The binder covers a surface of the target, a DUF493 domain-containing protein from Phycisphaerae, where a helix lies beside an exposed strand edge and adjoining loops. The binder is a nanobody (VHH), numbered sequentially along its chain rather than by an antibody convention. All structures and binding outcomes described here are computed predictions, not measurements.

Target sequence: MNNEMSSARPNFEYPCAWGYSLIAGQESHIHLAIRQTFGQHPVQIGELRKSSGGRWCAVNVDTTVTDESQRKSFLETLRKCVGIRYVL

Starting nanobody sequence: QVQLQESGGGLVQAGGSLRLSCAASGRTLSTYTRGWFRQAPGKEREFVAAVSSDAAIIYNADSVKGRFTISRDNAKNTVSLQMNSLKPEDTAVYYCAAAEEETLTTEEYDYWGQGTQVTVSS

The two are predicted to dock like this:
Amino acid sequence: MNNEMSSARPNFEYPCAWGYSLIAGQESHIHLAIRQTFGQHPVQIGELRKSSGGRWCAVNVDTTVTDESQRKSFLETLRKCVGIRYVL
Amino acid sequence: QVQLQESGGGLVQAGGSLRLSCAASGRTLSTYTRGWFRQAPGKEREFVAAVSSDAAIIYNADSVKGRFTISRDNAKNTVSLQMNSLKPEDTAVYYCAAAEEETLTTEEYDYWGQGTQVTVSS
């Protein structure tokens, strides 16, 4: 999913596919954040990407969201997780 | 002593399907992350797919997303990889592996199988 489906436009039809990009300094923080945020909610995780200098790593997380509240709650929770620098 | 054994490899035409299976013995791996990696001649071993112990988190390399499906059966101590829409680029030796922690990093996997050859002809 890309930002064309962001809150700046009229309603998405739910449930729908939604994706987040997580950026952290350590891979372990990414896995912890995913577990803390999604629990038993099914997610699909893409390849681990690393900066050329190794200072950050990133993954894409894809899931299905049932409504806007859940979509925003996932985003807010991910952003508060220890070691997560950015969630896009 | 943990042993992992892959099965289901072989020769298939492009566009075809194969299902790989990996049986584990010596230890129940129900709390482990189970994964698949592959290595083509002259290339480094690369991550393909993994599944968390509770199956809630599915990891897929971008190159196989939508085509390969990983699943696990803890009662049988097995992990499987359904490979659909196969391409010649998928030709490789496929290895199953297990890690105590959730990880996509090859070096973090503790147990490895011997590998099974998958060859996709055009």

In the starting design, the first baseline, CDR2 and the following framework pair with the target's backbone at Val43 and Ile45. CDR3 meets the target's helix at Glu27, His31 and Arg35 and reaches its loop residue Leu48. The binder's Lys65 forms a salt bridge with the target's Asp62.

The first mutant carries I58M, in CDR2, where Ile58 makes backbone hydrogen bonds with the target's Val43 and Ile45. The modelled interaction gets weaker, and the mutant has no reliable placement on the target. Methionine can make the same backbone bonds, so the loss may reflect β-branched isoleucine's stronger preference for an extended strand.

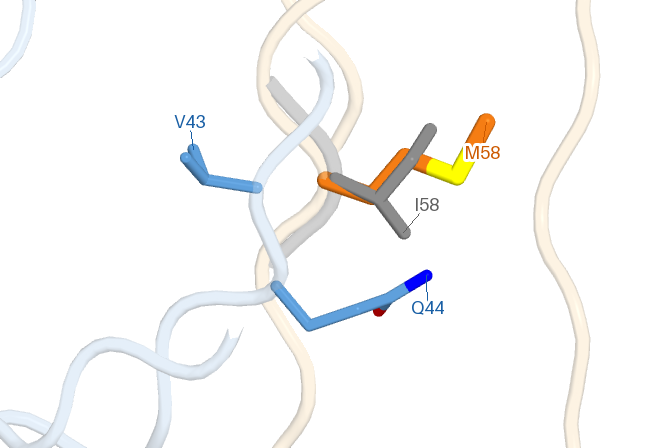
I58M beside the target's Val43 and Gln44, with the old side chain in gray, the new one in orange and target residues in blue. These views use one predicted model apiece and draw its polar contacts as dashes; some don't hold up in repeat predictions, and the text doesn't count them.

D54F replaces a CDR2 aspartate that forms a salt bridge with the target's Arg35 and a hydrogen bond with its Gln40. The change is predicted to destabilize the complex, and the binding mode becomes uncertain. Phenylalanine can supply neither polar contact, which probably explains the loss.

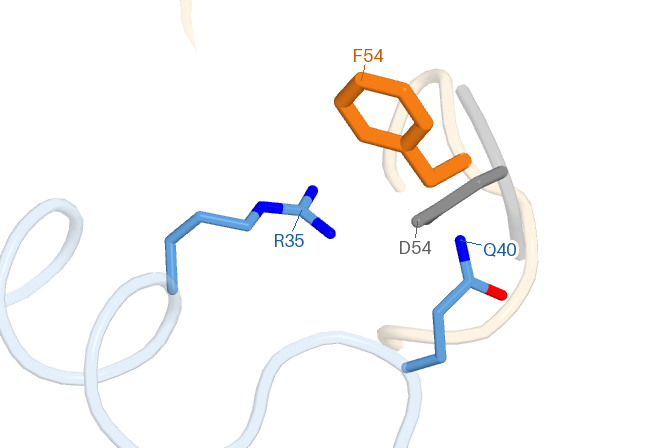
D54F laid onto the baseline's pose, near the target's Arg35 and Gln40.

I57F alters the CDR2 residue that nestles between the target's helix and strand, against Ile34, Arg35, Val43 and Ile45. Computed binding goes up sharply. Phe57 keeps those contacts and also reaches the target's Phe38, suggesting that the ring fills a hydrophobic pocket more completely. The gain comes despite lost hydrogen bonds from the binder's Asp54, Tyr59 and Thr103 to the target's Gln40, His31 and Glu27, respectively. This mutant becomes the baseline.

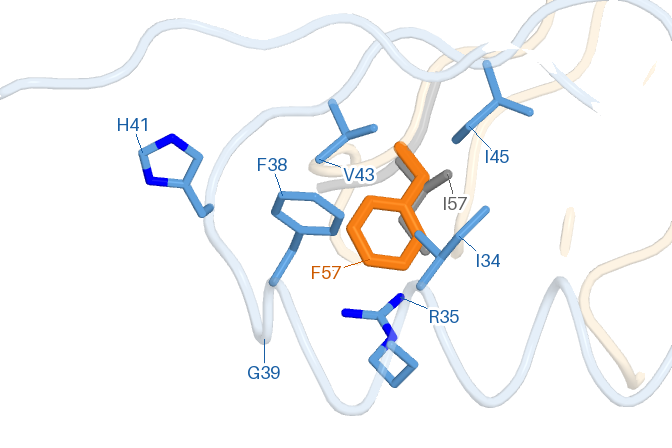
I57F among the target's Ile34, Arg35, Phe38, Val43 and Ile45.

I58M is next made alongside Phe57, where Ile58 pairs with the target's Val43 and Ile45 and also touches Gln44. The change is expected to hurt. Met58 retains all these contacts, so they do not explain the result, although a lower strand preference would fit both methionine mutants.

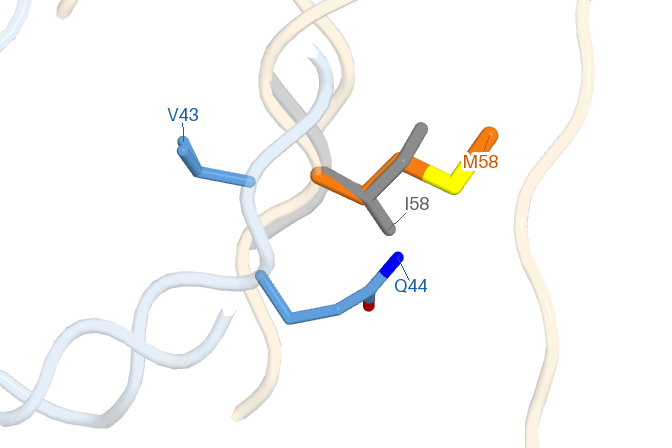
I58M in the Phe57 background, with the target's Val43 and Gln44.

In CDR3, E102V replaces a glutamate that rests against the target's His31 and forms a salt bridge with its Arg35. The modelled interaction gets much weaker, with no dependable docking arrangement. Valine is short and uncharged, so the likely cost is the missing charge partner for Arg35.

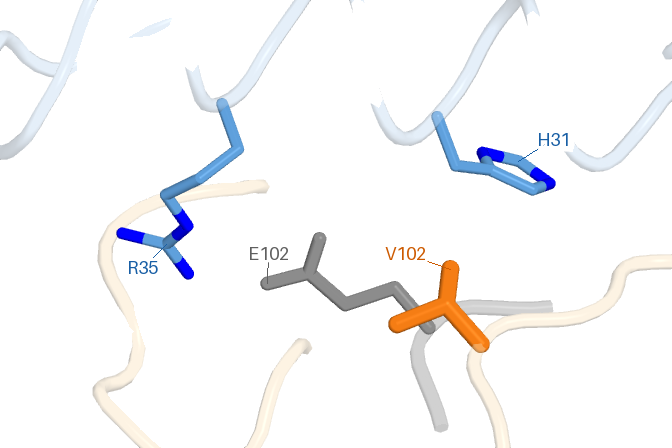
E102V next to the target's His31 and Arg35.

F57G+Y59F changes both the pocket-filling Phe57 and the binder's Tyr59, which lies against the target's Ile45. Together they are predicted to destabilize the complex severely, leaving its geometry unresolved. Glycine would empty the pocket and loosen the backbone, whereas Y59F removes only a hydroxyl. The first seems the likelier cause, but neither is tested alone.

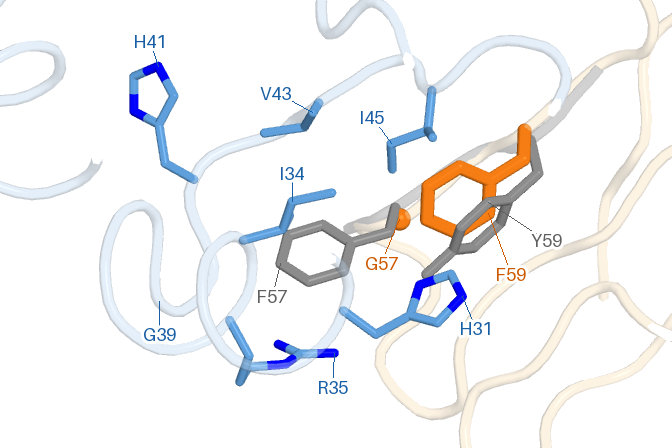
F57G+Y59F laid onto the baseline's pose, with the target's His31, Ile34, Arg35, Val43 and Ile45.

F57W enlarges the ring that contacts the target's Ile34, Arg35, Phe38, Val43 and Ile45. Computed binding goes down steeply, and the nanobody finds no well-defined position. The fused rings of tryptophan are probably too wide for a pocket that accommodates phenylalanine.

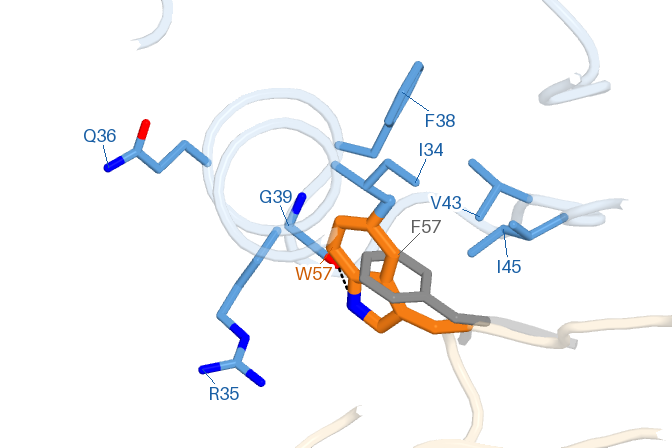
F57W beside the target's Ile34, Arg35, Phe38, Val43 and Ile45.

T103H changes a CDR3 threonine that only grazes the target's Glu27 and His31. It is expected to hurt considerably. His103 makes no persistent target contact, and the binder's Thr105 loses its hydrogen bond to Glu27. The binder's Leu104 gains contact with the target's Glu27 and Ile30, and its Asp62 gains a hydrogen bond to the target's Glu47 backbone, but these do not compensate. The pattern suggests a shifted CDR3 loop.

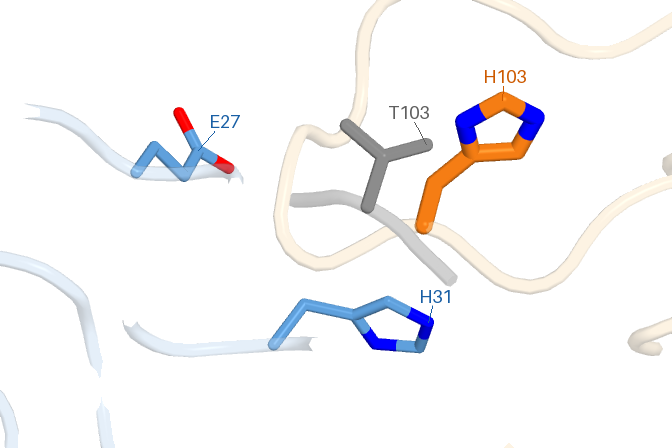
T103H near the target's Glu27 and His31.

T103N puts a smaller polar residue at the same position, at the margin of the target's Glu27 and His31. The modelled interaction again gets far weaker. Asn103 just brushes His31, and the backbone of the binder's Leu104 loses its hydrogen bond to Glu27. Both replacements cost a neighbor its bond to Glu27, so threonine probably serves to shape the loop.

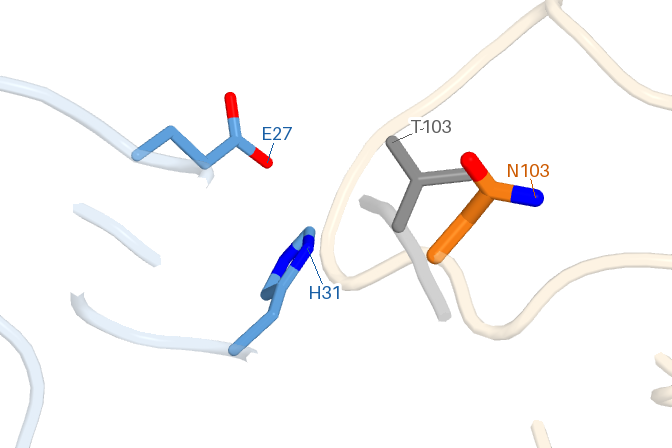
T103N with the target's Glu27 and His31.

L104R replaces a CDR3 leucine whose backbone bonds to the target's Glu27 and whose side chain leans on Leu48. The change is predicted to destabilize the complex substantially. Arg104 gives up both contacts for a hydrogen bond to the target's Gly46 backbone. The binder's Asp62 gains a bond to the Glu47 backbone, but Thr105 releases Glu27. A long, charged side chain seems to fit poorly here and to pull CDR3 off that glutamate.

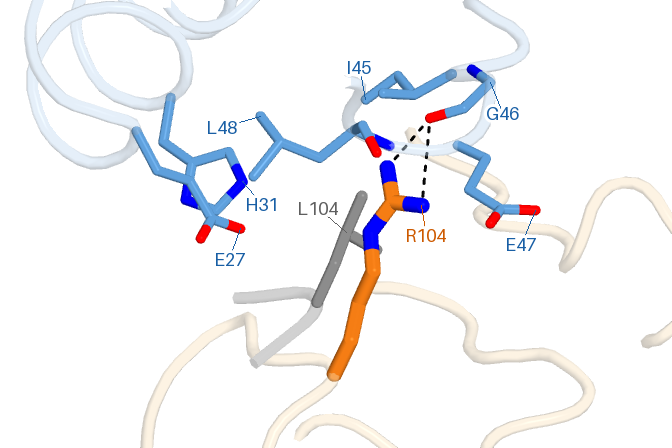
L104R among the target's Glu27, Gly46, Glu47 and Leu48.

F57Y+I58V adds a hydroxyl to the ring in the pocket around the target's Ile34 and Phe38, and shortens the neighbor that pairs with Val43 and Ile45 and touches Gln44. Computed binding goes up. Tyr57 keeps the phenylalanine's contacts and adds hydrogen bonds to the backbone of the target's Ile34 and Gly39. Val58, still β-branched, preserves the strand pairing but no longer touches Gln44. The new bonds are a plausible source of the gain, though the changes are not separated. Both carry forward into the baseline.

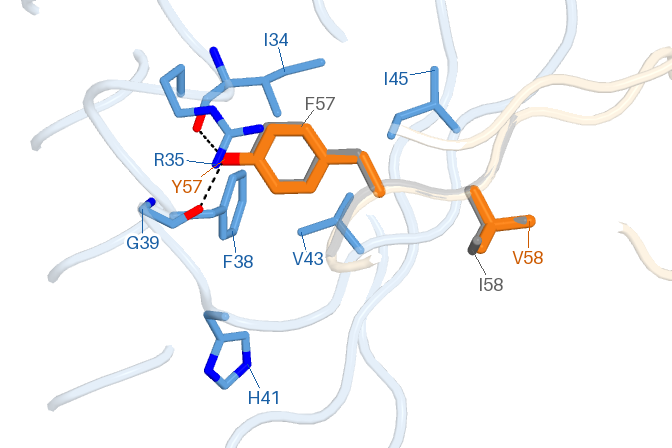
F57Y+I58V with the target's Ile34, Arg35, Phe38, Gly39, Val43 and Ile45.

D54G+Y57P replaces the aspartate paired with the target's Arg35 and the tyrosine that fills the pocket and bonds to Ile34 and Gly39. The modelled interaction gets much weaker, and no trustworthy arrangement emerges. Glycine removes the charge, while proline removes the aromatic ring and may distort the pairing strand. Either could be responsible.

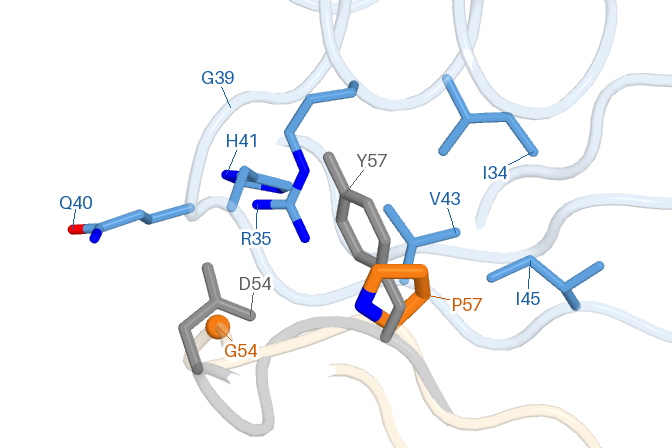
D54G+Y57P laid onto the baseline's pose, near the target's Ile34, Arg35, Gly39, Val43 and Ile45.

L104F returns to the leucine that touches the target's Leu48 and bonds to Glu27 through its backbone. The change is predicted to stabilize the complex. Phe104 retains that bond and spreads across the target's Glu27, His31, Gly46, Leu48 and Val59, while the binder's Asp62 gains a hydrogen bond to the Glu47 backbone. The ring probably helps by covering more surface without dislodging CDR3. The baseline now includes Phe104.

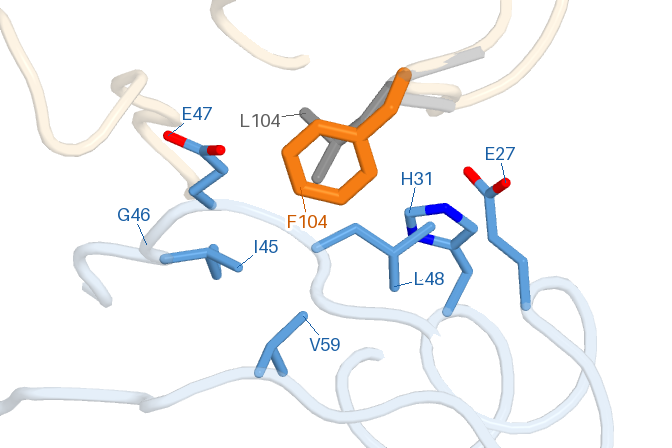
L104F amid the target's Glu27, His31, Gly46, Leu48 and Val59.

F104P substitutes proline for that ring, at a position whose backbone bonds to the target's Glu27. Computed binding goes down markedly. Pro104 only skims the target's His31, the binder's Glu102 loses contact with that histidine, and Thr105 loses its bond to Glu27. Proline lacks a backbone NH to donate, which likely combines with the lost packing to unseat the loop.

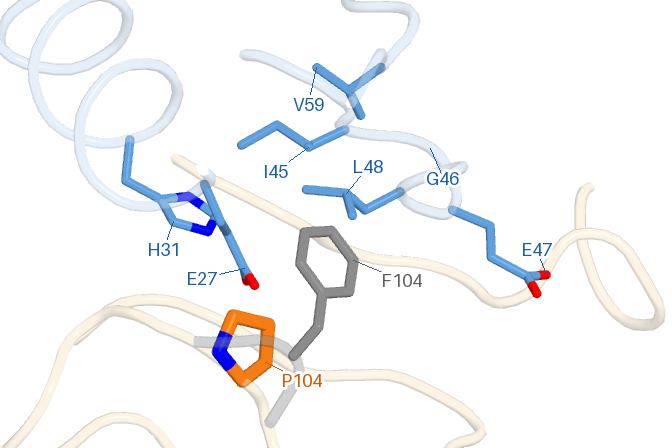
F104P beside the target's Glu27, His31 and Leu48.

F104Q places a neutral amide where the ring spans the target's Glu27, His31, Gly46, Leu48 and Val59. The modelled interaction is essentially unchanged. Gln104 keeps the backbone bond to Glu27, hydrogen-bonds to the Gly46 and Leu48 backbone, and lies against Glu47 and Leu48. The binder's Tyr59 regains contact with His31 and Thr103 bonds to Glu27, while its Asp62 loses the bond to the Glu47 backbone. Polar contacts apparently can stand in for aromatic packing here. The baseline keeps Phe104.

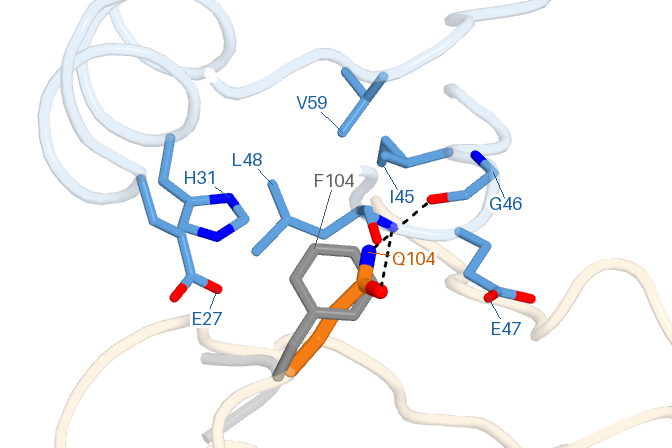
F104Q with the target's Glu27, Gly46, Glu47 and Leu48.

Y59H+F104S changes the tyrosine resting on the target's Ile45 and the phenylalanine lying between its His31 and Leu48. The pair is expected to hurt greatly, and the mutant cannot be placed with confidence. Histidine offers Ile45 a smaller, more polar partner, and serine is probably too short to match either phenylalanine's packing or glutamine's bonds. Their separate effects are unknown.

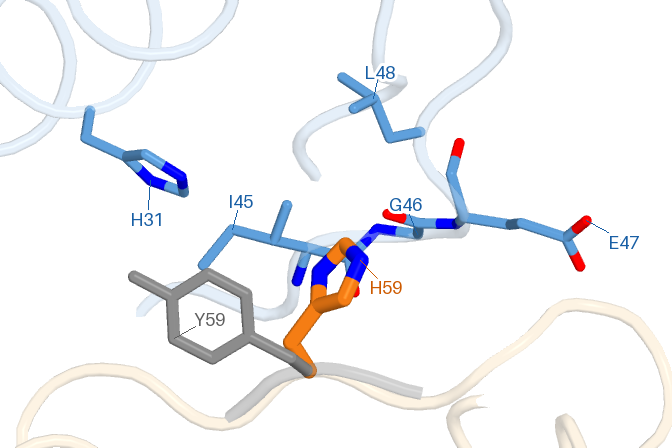
Y59H laid onto the baseline's pose, near the target's His31, Ile45 and Leu48.

The best design overall differs from the start by I57Y+I58V+L104F. Its predicted binding is far stronger, and its interface is modelled with confidence.

Final nanobody sequence: QVQLQESGGGLVQAGGSLRLSCAASGRTLSTYTRGWFRQAPGKEREFVAAVSSDAAYVYNADSVKGRFTISRDNAKNTVSLQMNSLKPEDTAVYYCAAAEEETFTTEEYDYWGQGTQVTVSS

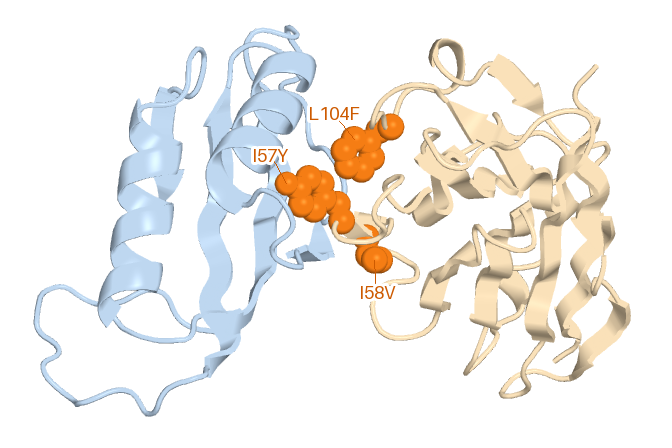
The final complex, with the target in pale blue, the binder in pale orange and side chains that differ from the start as orange spheres.

Against this target, the predictions favor a binder strand paired with the backbone from Val43 to Glu47, with a β-branched residue at binder position 58 and Tyr59 retained over the target's Ile45. Position 57 favors a single aromatic ring in the pocket between helix and strand, with tyrosine, which also bonds to the target's backbone, in the best design. Acidic residues at binder positions 54 and 102 suit the target's Arg35. In CDR3, the models favor Thr103 and either phenylalanine or glutamine at 104, preserving the bonds from positions 104 and 105 to the target's Glu27. They disfavor tryptophan at 57, methionine at 58, hydrophobic replacements for the acids, histidine or asparagine at 103, and arginine or proline at 104. Glycine and proline at 57 also look unfavorable, though they appear only alongside other changes.